Side-chain changes in a minibinder against a YsxB-like protein

Target, a YsxB-like protein or one domain of it: MIKLTSQSNGDQIRIMVSGHAGAGPHGYDLVCAAVSALTQSLEINAERAETFDKAGLSEIDMPYCIVNMVLYKAYLRSMRVLADQYPDNIAIGDIAEDQE

Starting binder, 78 residues: SEEERYRERAKRLARDILREAEEKGLSPEETIARILERLREIRGSPVALYVVLYFNRILVELVRTGSPREALERFERQ

The site is mostly helical and is formed by two stretches of the target, L30 to N45 and V70 to Y86. It mixes alanines and larger hydrophobic residues with polar ones such as Q40, S41, N45 and S78. The starting binder lays helix 2 along the first stretch, while helix 3 reaches both. The structures and effects on binding described here are presumably reasonable guesses from a prediction model, and none has been measured. Every change is made in the binder, and each design is compared with the best one so far, called the working design.

1. The change is N to Y at position 56, in helix 3, where the asparagine rests against target L38. Predicted binding is greatly reduced, and N56 stays. The binder is no longer placed reliably, so there are no new contacts to read. An aromatic ring may be too bulky for this part of the interface.

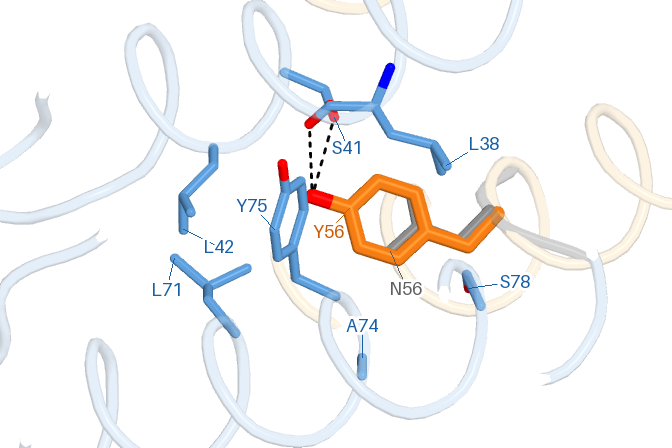
N to Y at position 56, with the old side chain in gray, the new one in orange, and target residues including L38, S41, A74 and Y75 in blue. Dashes in these pictures mark polar contacts in a single prediction; a bond that most other predictions lack is treated as absent in the text.

2. Helix 2 takes two changes, I to S at position 32 and L to F at position 36. I32 touches target A33 and A34, and L36 touches target A37 and Q40. The design comes out far behind in the prediction and is dropped. No dependable complex forms in the model. Serine could leave the target alanines uncovered, or phenylalanine could crowd the target helix, but the two effects cannot be separated.

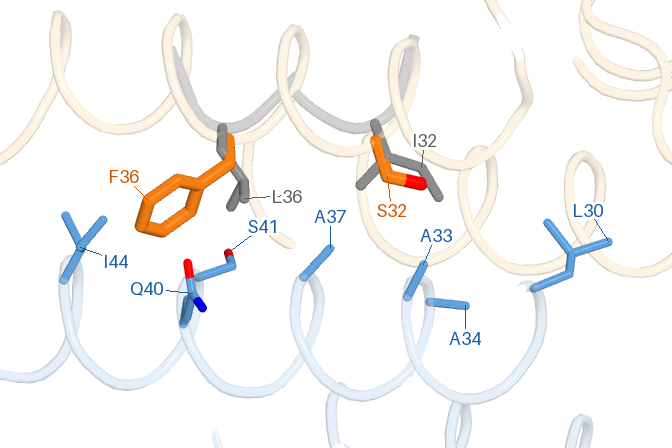
I to S at position 32 and L to F at position 36, beside target A33, A34, A37 and Q40.

3. V to F at position 52 replaces a helix 3 valine that meets target N45 and L71. The change is computed to be unfavorable, and valine stays. The ring keeps both partners and adds target S41 and L42. Elsewhere, binder L36 reaches target S41 and binder N56 gains a hydrogen bond to target S78. These added contacts do not explain the loss, though fitting in the ring may carry some strain.

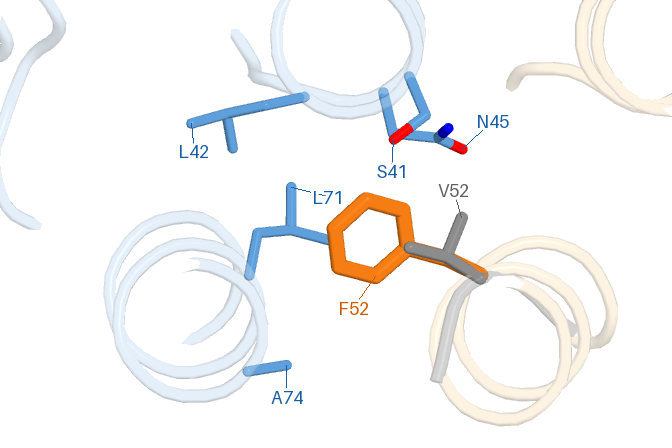
V to F at position 52, among target S41, L42, N45 and L71.

4. N to G at position 56 removes the side chain that lies against target L38. Predicted binding is reduced, and the working design stands. Glycine only grazes target L38 and S78. It probably leaves a gap, and its flexible backbone may also make helix 3 less stable.

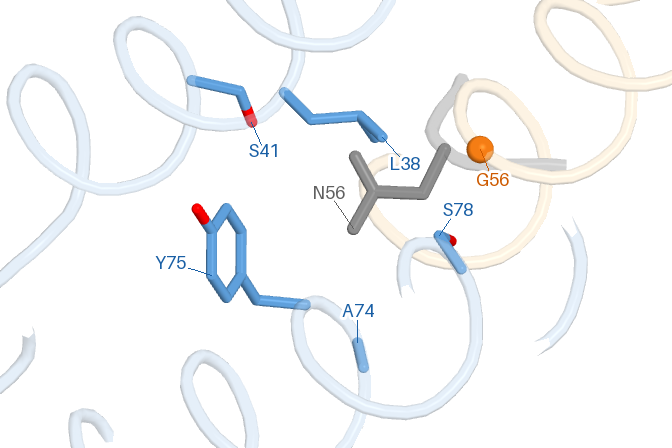
N to G at position 56, near target L38, S41 and S78.

5. I to L at position 32 swaps the helix 2 residue covering target A33 and A34 for its isomer. This is computed to be strongly unfavorable, and isoleucine stays. The model cannot settle on a placement for the binder. Since size and hydrophobicity hardly differ, shape is the likely cause: isoleucine branches nearer the backbone, which may suit the shallow surface that alanines present.

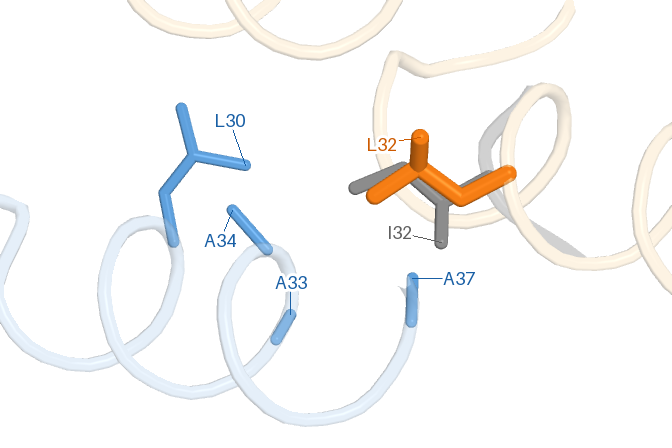
I to L at position 32, facing target L30, A33, A34 and A37.

6. This design combines L to T at position 36 with V to L at position 63. L36 contacts target A37 and Q40. V63, in helix 3, sits among target L30, V31, L82 and Y86, and its backbone hydrogen-bonds to that tyrosine. Predicted binding falls sharply, and neither change is kept. The arrangement of the complex becomes uncertain. Threonine may be too short and polar, leucine too long, or both.

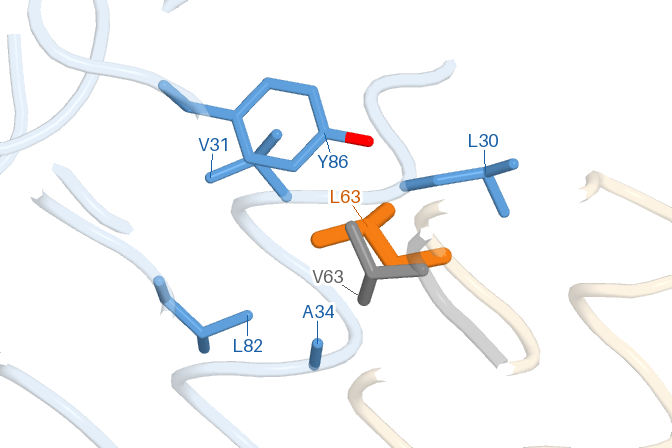
V to L at position 63, with target L30, V31, L82 and Y86.

7. The changes are L to I at position 59 and R to A at position 69. L59, in helix 3, touches target A37 and L38, while R69, in helix 4, has no lasting target contact. The design comes out ahead in the prediction, and both changes enter the working design. I59 keeps the leucine's partners and adds target A34. Binder N56 gains a hydrogen bond to target S41, and binder I32 loses target A33. A closer fit at position 59 is plausible, but helix-favoring alanine at 69 could also contribute.

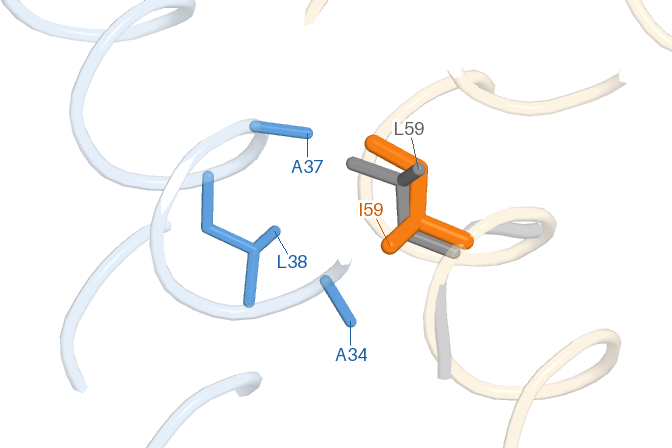
L to I at position 59, against target A34, A37 and L38.

8. L to F at position 39 alters a helix 2 leucine that leans on target S41. Predicted binding is reduced, so the change is set aside. The ring finds no partner beyond that serine, while binder N56 loses its hydrogen bond to it and binder I59 loses target A37. Extra nonpolar bulk beside a small polar residue seems to disturb the neighboring contacts.

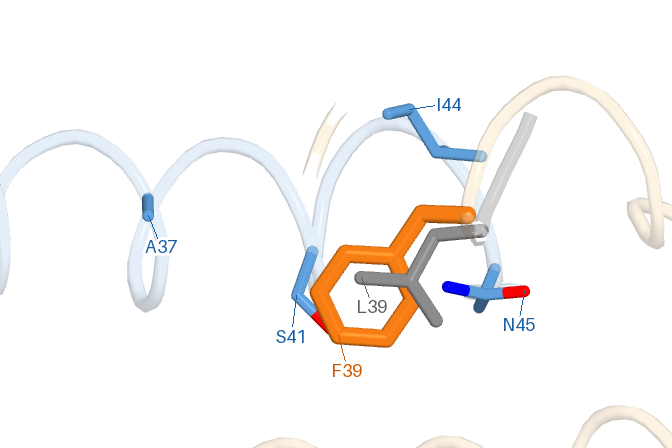
L to F at position 39, near target A37, S41, I44 and N45.

9. L to K at position 39 is paired with I to K at position 59. L39 touches target S41, and I59 covers target A34, A37 and L38. The pair is computed to be highly unfavorable and is discarded. No trustworthy binding geometry emerges. Burying a charge at position 59 against nonpolar residues is a likely cost, although neither lysine is tested alone.

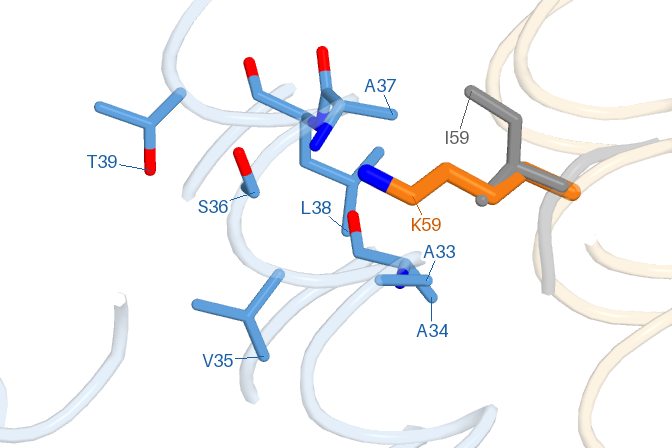
I to K at position 59, overlaid on the earlier design's pose, with target A34, A37 and L38.

10. I to L at position 42 changes a helix 2 residue that makes no consistent contact with the target. Predicted binding is improved, and this becomes the working design. The leucine also stays off the target, but binder L39 now reaches target I44. The benefit is presumably indirect, perhaps because leucine is more comfortable in a helix or adjusts how helix 2 sits.

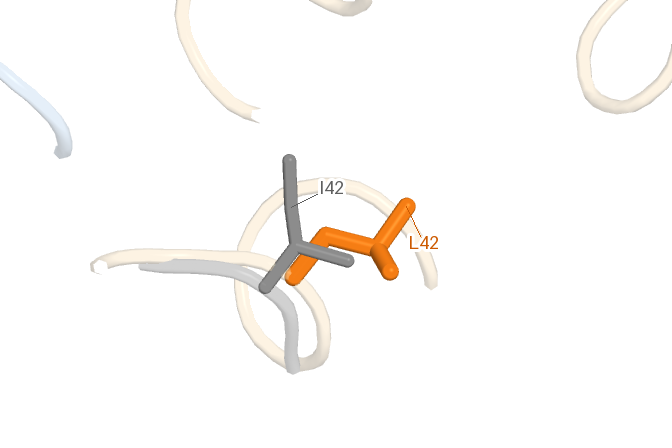
I to L at position 42, with no target residue near enough to be drawn.

11. The changes are R to W at position 40 and V to I at position 63. R40, in helix 2, hydrogen-bonds to target Q40 and lies along target I44. V63 now touches target V31, L82 and Y86. The design falls far behind in the prediction and is not kept. W40 still meets target I44 but makes no bond to target Q40. Target I44 also loses its contact with binder L39 and the hydrogen bond from binder R43 to its backbone. I63 trades target V31 for L30 and A34 and keeps the backbone bond to target Y86. The lost polar contacts may account for the drop, though crowding at 63 cannot be excluded.

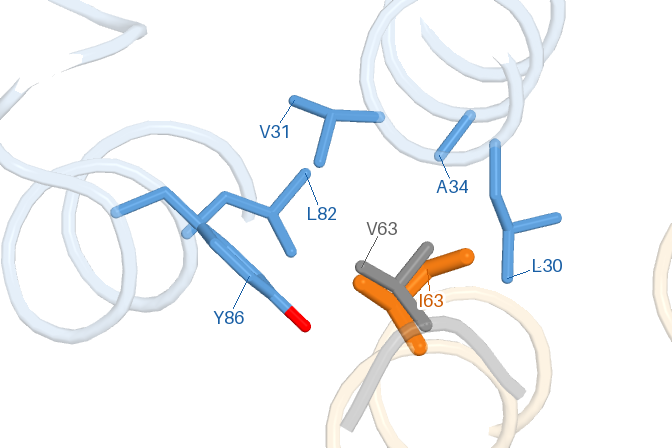
V to I at position 63, among target L30, V31, A34, L82 and Y86.

12. P to I at position 28 accompanies I to Q at position 59. P28, in helix 2, touches target L30, and I59 lies over target A34, A37 and L38. Predicted binding is much reduced, and both original residues stay. The model gives no reliable docking. A polar amide probably suits that nonpolar patch poorly, and losing the proline could also alter helix 2.

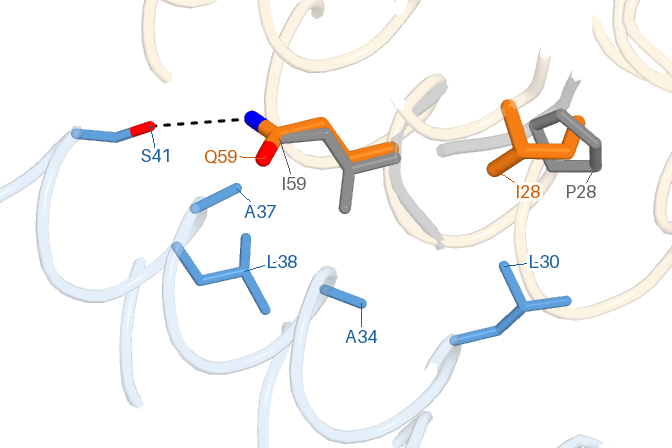
P to I at position 28 and I to Q at position 59, with target L30, A34, A37 and L38.

13. Two side chains are shortened, I to A at position 32 and V to G at position 52. I32 contacts target A34, and V52 contacts target N45 and L71. The result is computed to be strongly unfavorable, leaving the working design as it is. The binder's position on the target is unresolved. Removing hydrophobic surface from both contact helices plausibly leaves too little to hold it, with each change's share unknown.

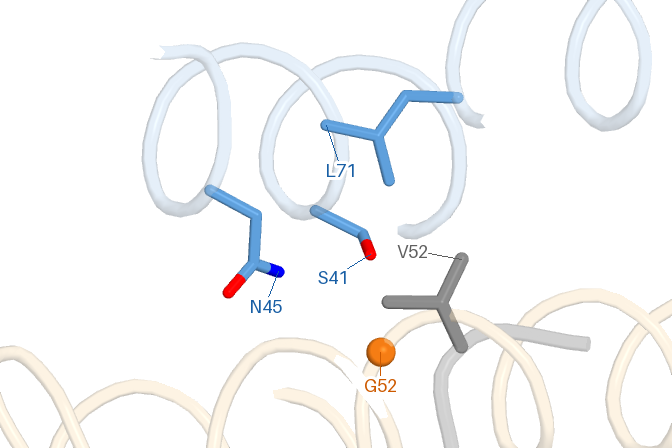
V to G at position 52, beside target S41, N45 and L71.

14. This design has N to T at position 56 and V to L at position 63. N56 touches target L38 and hydrogen-bonds to target S41, while V63 meets target V31, L82 and Y86. It trails the working design by a wide margin in the prediction and is dropped. The complex is too uncertain for contacts to be assigned. Leucine at 63 is shared with design 6, which makes it suspect, but threonine may also lack the asparagine's reach.

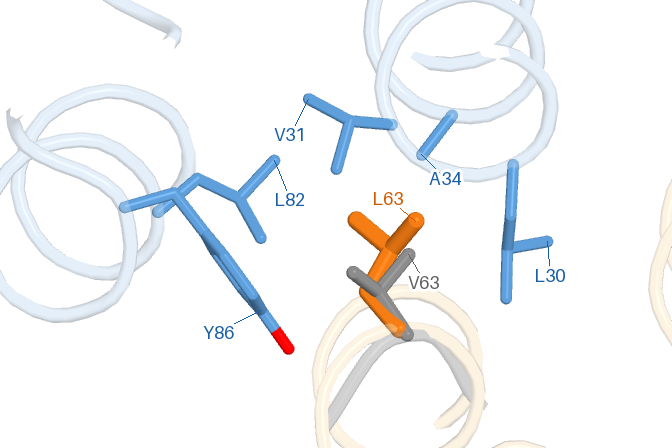
V to L at position 63, overlaid on the earlier design's pose, with target V31, L82 and Y86.

15. N to Y at position 56 is made again, now in a binder carrying L42, I59 and A69. Here the asparagine contacts target L38 and bonds to target S41. Predicted binding is greatly reduced, and N56 remains. This time the tyrosine can be located: it hydrogen-bonds to the backbone of target L38 and touches target L38, S41, A74 and Y75. Meanwhile binder L39 loses target I44 and binder I59 loses target A37. The ring may act as a wedge, making its own contacts at the expense of the wider fit.

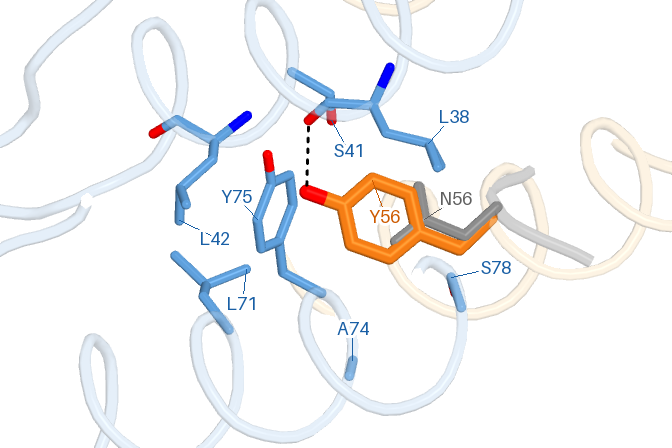
N to Y at position 56, among target L38, S41, A74 and Y75.

16. L to D at position 39 puts a carboxylate where leucine touches target S41 and I44. The change is computed to be favorable and joins the working design. D39 hydrogen-bonds to target S41 and N45. Binder N56 gives up its bond to that serine, and binder L36 and I59 both lose target A37. A short hydrogen-bond acceptor appears to match the target's hydroxyl and amide well enough to outweigh those losses.

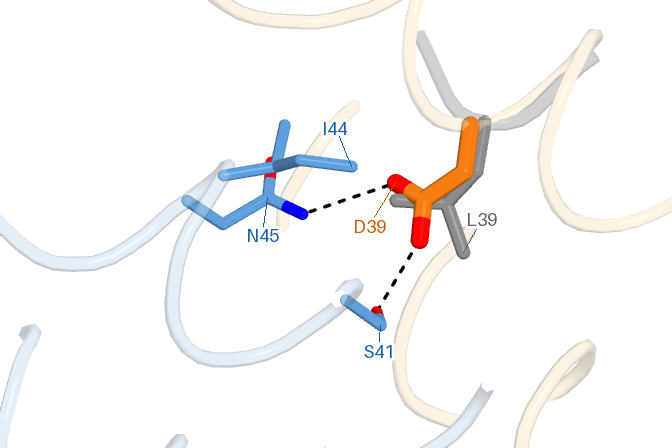
L to D at position 39, facing target S41, I44 and N45.

17. D to L at position 39 comes with V to A at position 63. D39 bonds to target S41 and N45, and V63 at this stage touches target L82 and Y86. Predicted binding is about unchanged, so D39 and V63 stay. L39 rests on target S41, binder N56 recovers its bond to that residue, and binder L36 and I59 regain target A37. A63 keeps only the backbone bond to target Y86. Since the reversal alone would undo a gain, alanine at 63 seems tolerated and may even compensate.

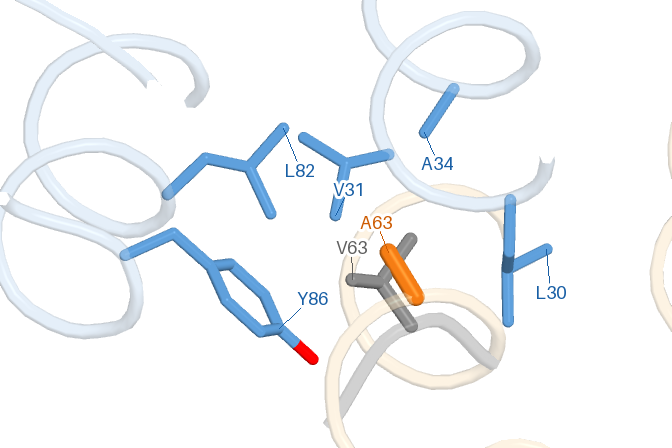
V to A at position 63, near target L30, V31, L82 and Y86.

18. R to W at position 64 replaces a helix 3 arginine lying against target Q85. The design comes out roughly level in the prediction, and arginine stays. Tryptophan touches the same glutamine and adds no other partner, suggesting a permissive position at the rim of the site.

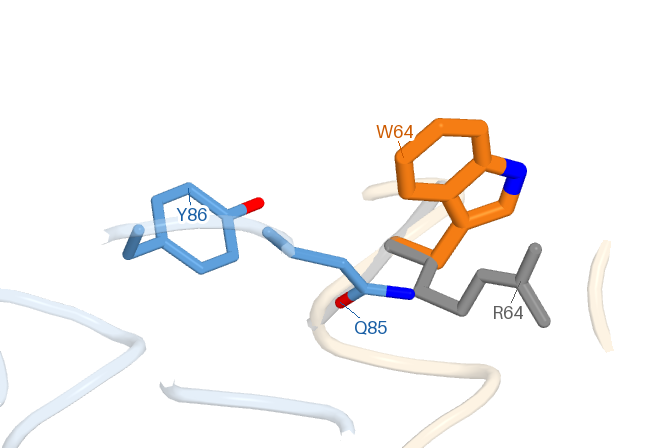
R to W at position 64, beside target Q85 and Y86.

The best design overall is design 16: SEEERYRERAKRLARDILREAEEKGLSPEETIARILERDRELRGSPVALYVVLYFNRIIVELVRTGSPAEALERFERQ

It carries L to D at position 39, I to L at position 42, L to I at position 59 and R to A at position 69. Its predicted binding is greatly improved over the start, and its interface is modelled with confidence.

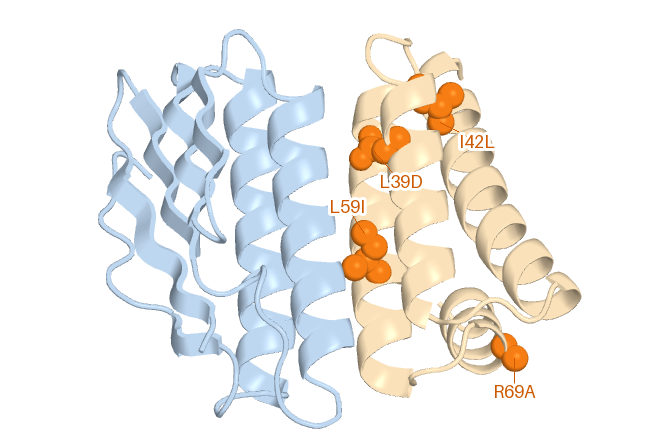
The whole final complex, with the target in pale blue, the binder in pale orange and the side chains that differ from the start as orange spheres.

Against this target, the predictions favor two helices that bring closely fitted aliphatic side chains to the nonpolar surface. Binder I32 and I59 cover target A34 and L38, binder L49 and V52 meet target L71, and binder V60 and V63 meet target L82. Binder L36 lies along target Q40, S41 and I44. The polar part of the site is best served by hydrogen bonds, from binder D39 to target S41 and N45, from binder R40 to target Q40, and from binder R43 to the backbone of target I44. At position 56, asparagine is favored over both tyrosine and glycine. Away from the interface, leucine is preferred to isoleucine at 42. There is some latitude at 64, and apparently room for a smaller residue at 63.

The predictions argue against aromatic rings at 39, 52 and especially 56, even where they add contacts, and against leucine at 32. Less firmly, because the evidence comes from paired changes, they disfavor polar or charged residues at 59, small ones at 32 and 52, larger ones at 63, and the replacements tried for P28, L36 and R40.